Designing a minibinder against a DUF2922 domain-containing protein

Target sequence: MARVLELLFLNQEGKQVSITLDDPIEPADPEAILQVMNKVIEKNVYTSSGGDFVSIKGARITERAVEVIELPAH

Starting binder, 78 residues: MTLYKVFITAKYRRGGKEVERRYEGEILAPEKPNEIEAFLYFLEEHFDDDDRIYFDDDDDDDDYYRSPRIKVEVVAVQ

Co-folded model of the target and the binder:
Amino acid sequence: MARVLELLFLNQEGKQVSITLDDPIEPADPEAILQVMNKVIEKNVYTSSGGDFVSIKGARITERAVEVIELPAH
Amino acid sequence: MTLYKVFITAKYRRGGKEVERRYEGEILAPEKPNEIEAFLYFLEEHFDDDDRIYFDDDDDDDDYYRSPRIKVEVVAVQ
Repeated sequence: MARVLELLFLNQEGKQVSITLDDPIEPADPEAILQVMNKVIEKNVYTSSGGDFVSIKGARITERAVEVIELPAH
Repeated sequence: MTLYKVFITAKYRRGGKEVERRYEGEILAPEKPNEIEAFLYFLEEHFDDDDRIYFDDDDDDDDYYRSPRIKVEVVAVQ
């Protein structure tokens, strides 16, 4: 199971763009996350095809689980 | 105060290729920072214009982006 922290932004074209941090984040401090996201914008850390990140949209933790379903002979 | 070393691995797409960059930095802190705190410290103290990440966001399908991915590792240096 992999959990990632997704940081959601808008770029200069108004398109949603994101970055993800691998590995579980514990505890998830909302103020520290906000500070990181503001710093990412302030320092122009990322430039997408649609331009720099200009505003914060949100943050979320996503957990991906894969369960393989064994199919009968077909 | 303890000296910590922060390792950041960034994976993203550029020019139709997977790109990996690795960053290092030292952080002096009273206790071991978590990954978010270490990333913030690194951005404040060690990140400059040569470190900027330019990535493609047009190649992803409708449901998912191939977003830049970051792994942050922190170790004590003592």

The site offers a helical face and two exposed strand edges. The binder's first helix lies across target Val36, Lys39 and their neighbours. Its third strand, with Ile53 and Phe55, pairs with the target backbone from Val45 to Ser49, and its fourth strand pairs with target Thr20 and Asp22.

Nothing here has been made or tested, so all structures and binding effects are computed. Each variant mutates the binder and is compared with the working design, the best so far, which is initially the starting binder.

Variant 1. Q: Is F47Y/Y65E/V72D an upgrade over the working design for binding? A: No, it is a large predicted downgrade. Loop residue Tyr47 keeps phenylalanine's contact with target Val45 but loses Lys43. Positions 65 and 72 have no lasting hold on the target before or after. These contacts explain little, though aspartate is a poor strand former and may unsettle the fourth strand at 72.

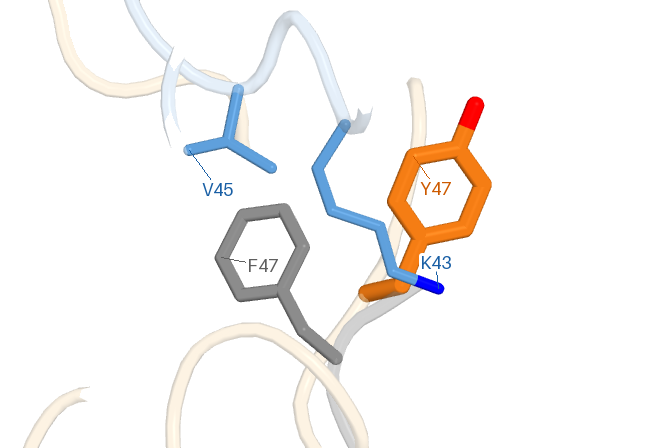
F47Y beside target Lys43 and Val45, with the old side chain gray, the new one orange and target residues blue. Here and below, any dashes link polar atoms that lie close in one sampled model; a bond that most other predictions lack is treated as absent in the text.

Variant 2. Q: Could you tell me whether L40E/I53S/K71R improves affinity? A: No, predicted affinity drops sharply. In the helix, Glu40 keeps leucine's neighbours and adds a hydrogen bond to target Gln35, while strand residue Arg71 gains a salt bridge to target Asp22. Ser53, however, loses isoleucine's contact with target Tyr46 and its backbone bonds to Val45 and Thr47. The broken strand pairing probably outweighs the polar gains.

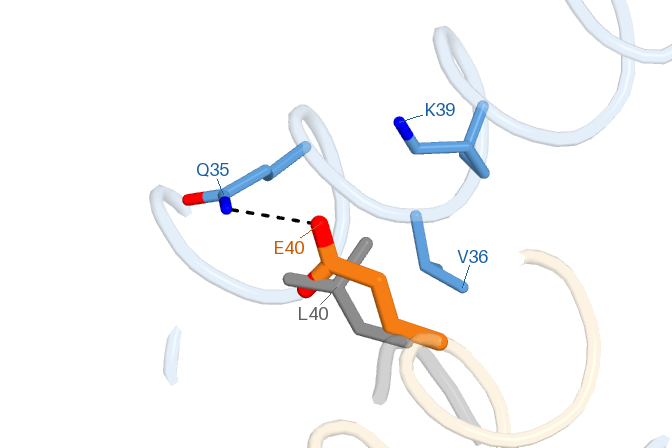
L40E with target Gln35, Val36 and Lys39.

Variant 3. Q: Does L40V/E44Y/R52H bind better, worse or the same? A: Much worse, by prediction. The shorter Val40 no longer reaches target Gln35, while Tyr44, also in the helix, hydrogen-bonds to target Lys39. Loop residue His52 keeps arginine's bond to the target Asn44 backbone but loses the Thr47 hydrogen bond and Asp52 salt bridge. The cost cannot be assigned to one mutation.

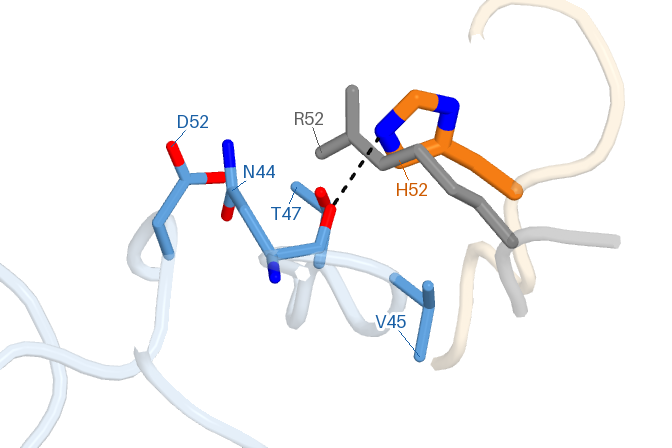
R52H with target Asn44, Val45, Thr47 and Asp52.

Variant 4. Q: How does L40V/E44F/S67T rate as a modification to binding? A: Most likely very harmful: the modelled binder finds no reliable placement, so its new contacts are unknown. Previously, Leu40 and Glu44 lay against target Lys39, and strand residue Ser67 hydrogen-bonded to target Ser18. As in variant 3, shrinking 40 while making 44 aromatic may suit the target helix poorly.

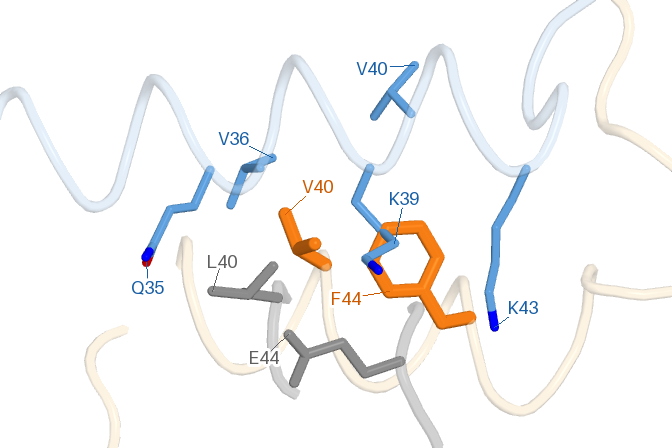
L40V/E44F laid onto the earlier design's pose, near target Gln35, Val36, Lys39 and Lys43.

Variant 5. Q: Is E35M/F47W/R52E expected to keep, gain or lose binding? A: It is likely to keep it, and the working design stays. Helix residue 35 moves from target Ile25 to Leu21 and Pro24, and Trp47 retains phenylalanine's contacts. Glu52 still hydrogen-bonds to target Thr47 but sets a like charge beside Asp52. The former salt bridge seems dispensable, unless the other mutations compensate.

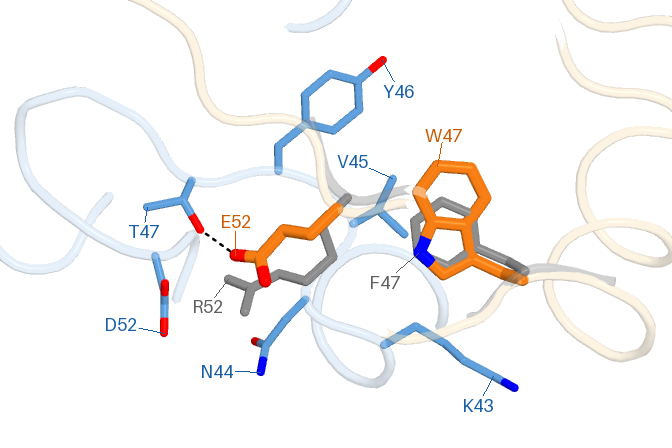
R52E/F47W with target Lys43, Val45, Thr47 and Asp52.

Variant 6. Q: Is F47E/F55N/D58N an upgrade for binding? A: No, the prediction is a steep downgrade. Glu47 lets go of target Lys43 and Val45, and loop residue 58 loses an already faint contact. In the third strand, Asn55 reaches target Val17 and Ser18 but gives up phenylalanine's contacts with Tyr46 and Ser48 and its backbone pairing with Ser49. Replacing aromatic rings with polar groups plausibly leaves this surface poorly covered.

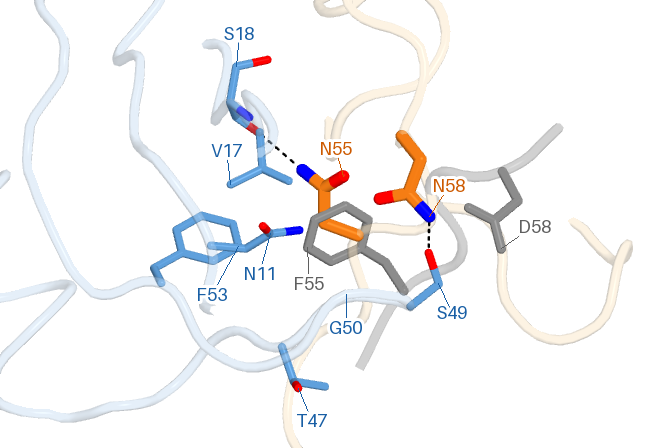
F55N/D58N with target Val17, Ser18, Thr47, Ser49 and Phe53.

Variant 7. Q: Would you tell me whether D63E/P68I improves affinity? A: Yes, predicted affinity improves, and this becomes the working design. Proline has no backbone NH to donate. Ile68 does, and it extends the fourth strand's pairing to target Ser18 while keeping Thr20 and Tyr46. In the loop, Asp63 had no regular partner, but the longer Glu63 bonds to target Gln16 and forms a salt bridge with Arg60, despite nearby Glu6. Either mutation could supply the gain.

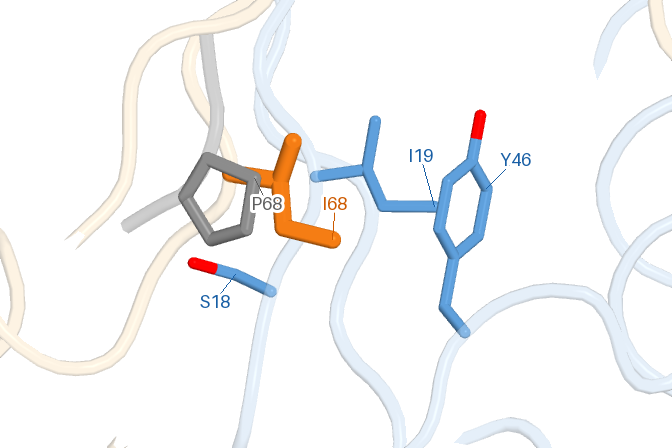
P68I with target Ser18, Ile19 and Tyr46.

Variant 8. Q: Is E35P/L43R/S67Y better, worse or the same for binding? A: Far worse in the model, which cannot settle on a bound arrangement. Before, Glu35 met target Pro24 and Ile25, Leu43 met target Lys39 and Val45, and Ser67 met target Ser18. Proline may distort the helix, arginine may be repelled by Lys39, and tyrosine may crowd the strand, but these are guesses.

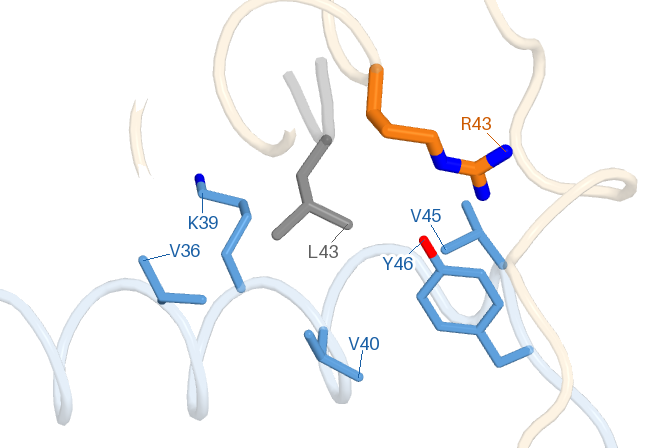
L43R laid onto the earlier design's pose, near target Val36, Lys39, Val40 and Val45.

Variant 9. Q: How would you rate I53V/D57T for binding? A: Most likely neutral, so it is not adopted. Val53, branched and hydrophobic like isoleucine, preserves the strand pairing and the contact with target Tyr46. Loop residue Thr57 still bonds to target Ser49 but loses aspartate's Lys15 salt bridge and its bonds to Asn11, Ser48 and Gly50. That network apparently matters less than its extent suggests.

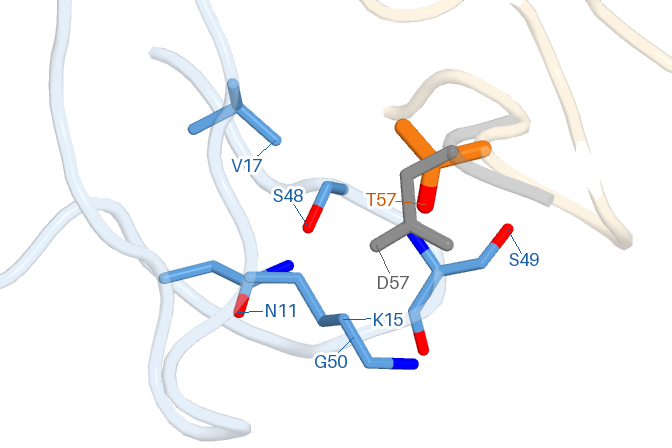
D57T with target Asn11, Lys15, Ser48, Ser49 and Gly50.

Variant 10. Q: Should we expect F7L/L40Y/I68T to keep, gain or lose binding? A: It is predicted to lose a great deal. Position 7, in the first strand, stays off the target, and Tyr40 and Thr68 keep their predecessors' partners. Elsewhere, binder Phe55 loses its backbone pairing with target Ser49. The mutated residues' contacts do not explain the drop, though polar threonine may suit target Tyr46 less well than isoleucine.

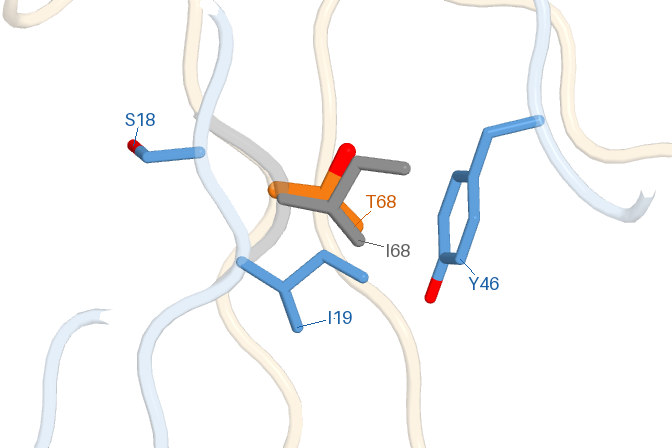
I68T with target Ser18, Ile19 and Tyr46.

Variant 11. Q: Is I68L/R69F/I70V an upgrade over the working design? A: No, it is a major downgrade in computed binding. Leu68 keeps its pairing, Phe69 leans on target Thr20 where arginine only grazed it, and both Leu68 and Val70 reach target Ile19. Val70 loses the backbone bond to target Asp22, and binder Phe39 leaves Ile19. Rebuilding this much of the fourth strand may disturb its fit beside the helix.

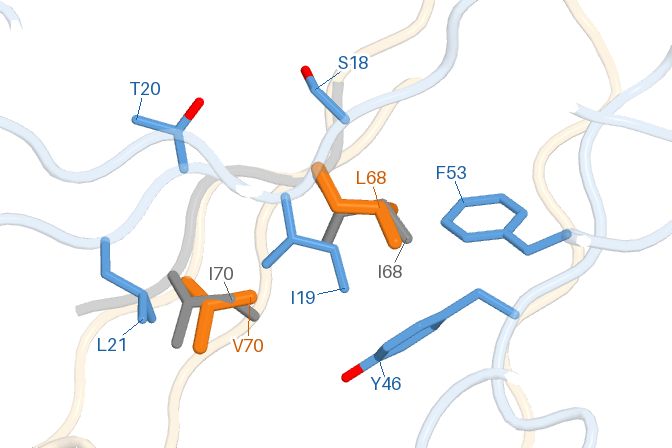
I68L/I70V with target Ser18, Ile19, Thr20, Leu21 and Tyr46.

Variant 12. Q: Can you tell me whether D57N/R66G improves affinity? A: No, modelled affinity drops. Asn57 retains only a bond to target Ser49. Loop residue Gly66 still pairs with target Ser18 but loses arginine's contacts with Lys15 and Gln16. Since variant 9 tolerates a reduced network at 57, glycine's flexibility is a reasonable suspect.

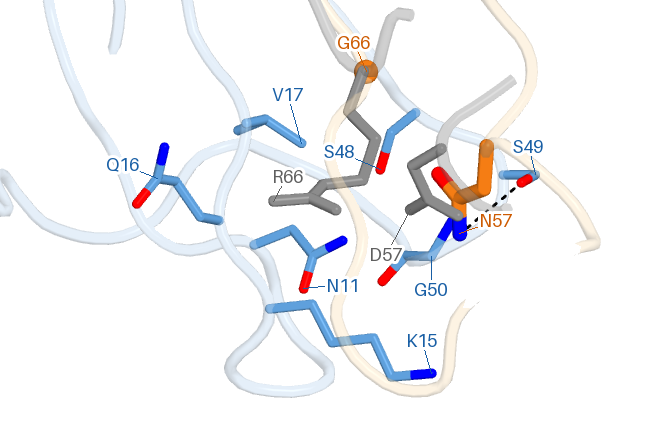
D57N/R66G with target Asn11, Lys15, Gln16 and Ser49.

Variant 13. Q: Does R66Y/I68L bind better, worse or the same? A: Worse, according to the prediction. Tyr66 merely brushes target Ser18, losing the backbone pairing there along with Lys15 and Gln16. Leu68 keeps isoleucine's contacts and adds target Ile19. The shortened pairing may be responsible, although Leu68 also appears in variant 11 and could contribute.

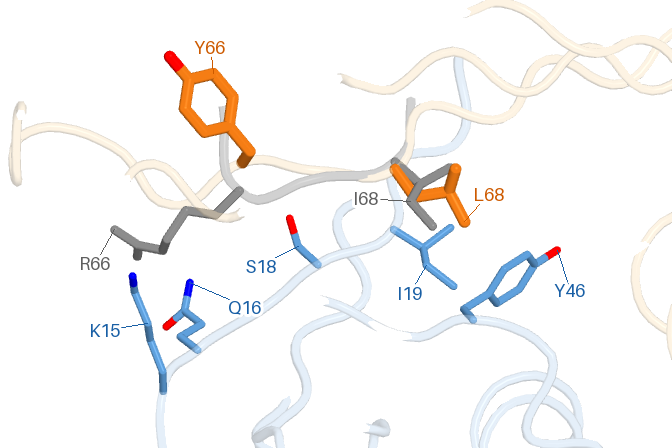
R66Y/I68L with target Lys15, Gln16, Ser18, Ile19 and Tyr46.

Variant 14. Q: How does E35D/I53L rate for binding? A: Harmful, most likely. The shorter Asp35 loses glutamate's contact with target Pro24 and its hydrogen bond to the Ile25 backbone, keeping only glancing contacts. Leu53 holds the same partners as isoleucine but favors strands less. Lost reach or a less stable strand could account for the result.

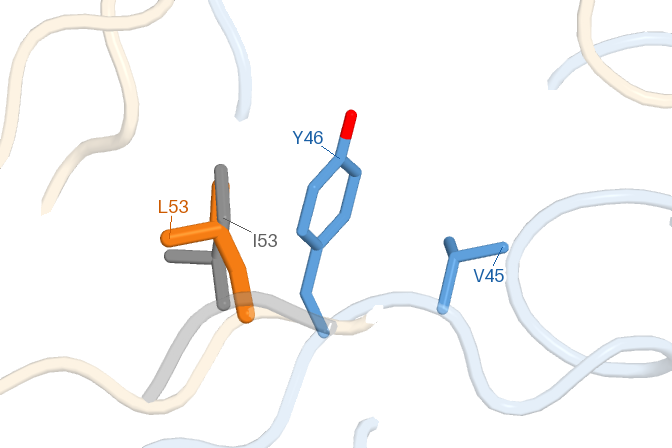
I53L with target Val45 and Tyr46.

Variant 15. Q: Is R52Y/E63D expected to keep, gain or lose binding? A: It is likely to keep it, leaving the working design unchanged. Tyr52 trades a bond to the target Asn44 backbone for contact with Val45. Asp63 keeps the salt bridge to target Arg60, losing both the Gln16 bond and the closeness to Glu6. Tolerating aspartate here suggests, without proving, that P68I drives variant 7.

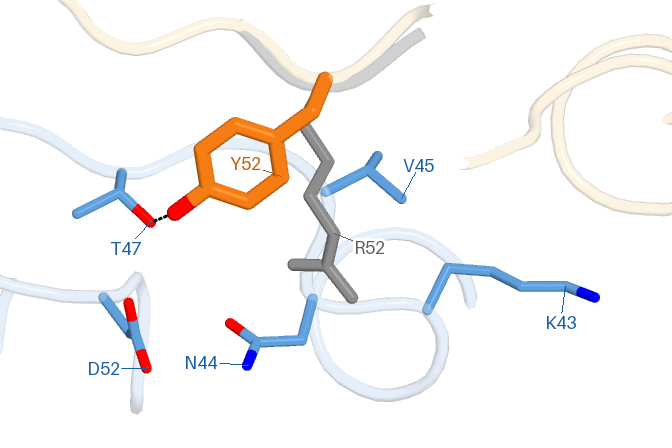
R52Y with target Asn44, Val45, Thr47 and Asp52.

Variant 16. Q: Is E35Q/D57F/R66N an upgrade for binding? A: No, it is a predicted sideways move and is set aside. Gln35 shifts from target Pro24 and Ile25 to Leu21 and the Asp22 backbone. Phe57 replaces most of aspartate's polar bonds with a ring against target Lys15, Val17 and Ser48, while binder Asp59 takes over the Lys15 salt bridge. Asn66 keeps only the pairing with target Ser18, which may be enough.

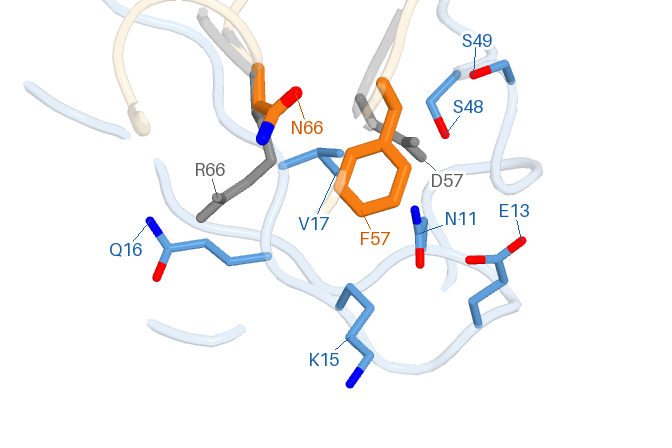
D57F/R66N with target Lys15, Gln16, Val17, Ser48 and Ser49.

Variant 17. Q: Could you say whether N34I/E44D/D57Q improves affinity? A: No, expected affinity falls. Ile34, just before the helix, touches target Ile25 as asparagine did, and Asp44 gains a salt bridge to target Lys39. Gln57 keeps much of aspartate's network and adds target Glu13 but loses Lys15. The contacts give no clear cause, though isoleucine cannot cap a helix as asparagine can.

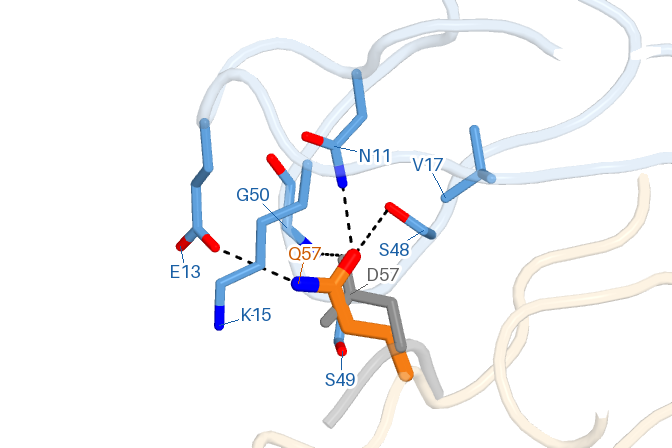
D57Q with target Asn11, Glu13, Lys15, Ser48 and Ser49.

Variant 18. Q: Is N34D/F47Y/I70L better, worse or the same for binding? A: Better, by prediction, and it becomes the working design. Asp34 keeps the contact with target Ile25, and Tyr47 remains peripheral. Leu70 adds target Ile19 to Leu21, though it loses the Asp22 backbone bond. Binder Ile36 and Phe39 gain contact with target Val36 and Val40, respectively. Closer hydrophobic packing or a better helix cap from aspartate may help, but no mutation is isolated.

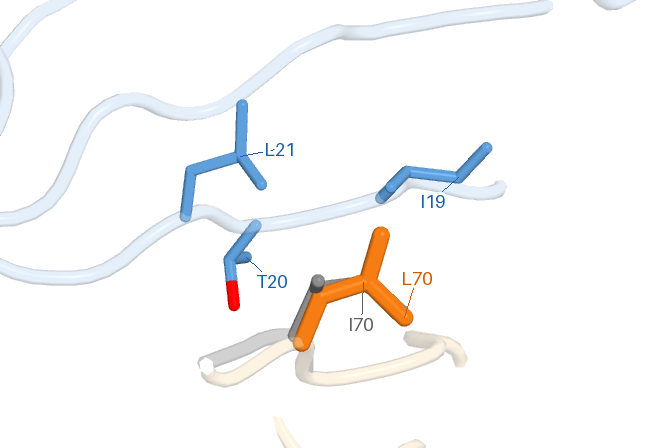
I70L with target Ile19, Thr20 and Leu21.

The best design overall carries N34D/F47Y/D63E/P68I/I70L. It is predicted to bind better than the start, with a confidently modelled interface.

Final binder: MTLYKVFITAKYRRGGKEVERRYEGEILAPEKPDEIEAFLYFLEEHYDDDDRIYFDDDDDDDEYYRSIRLKVEVVAVQ

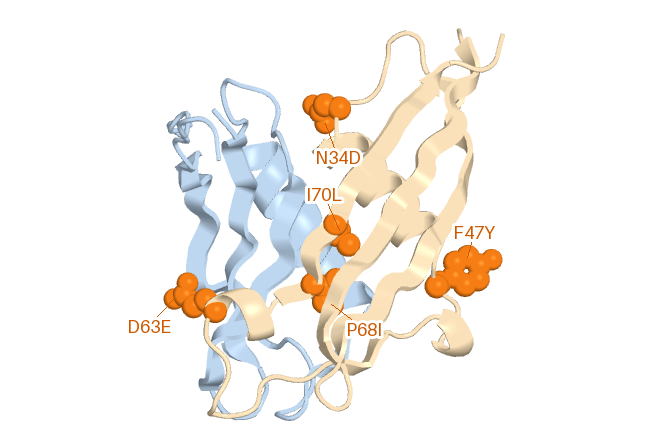
The final complex, with the target pale blue, the binder pale orange and side chains that differ from the start as orange spheres.

For this target, the predictions favor a hydrophobic helix face with strand pairing on both sides. Binder Ile36, Phe39, Leu40 and Leu43 cover the patch around target Val36 and Val40. Along target Val45 to Ser49, they favor isoleucine or valine at binder position 53 and phenylalanine at 55. Along target Ser18 to Leu21, they favor isoleucine at 68, leucine at 70 and a backbone at 66 that still pairs with Ser18.

The rim is more forgiving. Binder positions 47, 52 and 57 accept varied side chains, 63 accepts either acid opposite target Arg60, and 35 seems to need glutamate's reach. Because mutations always come in groups, the warnings are tentative: avoid replacing Leu40, putting small polar residues at 53 or 55, using glycine or tyrosine at 66, or expecting an added salt bridge to make up for lost strand pairing.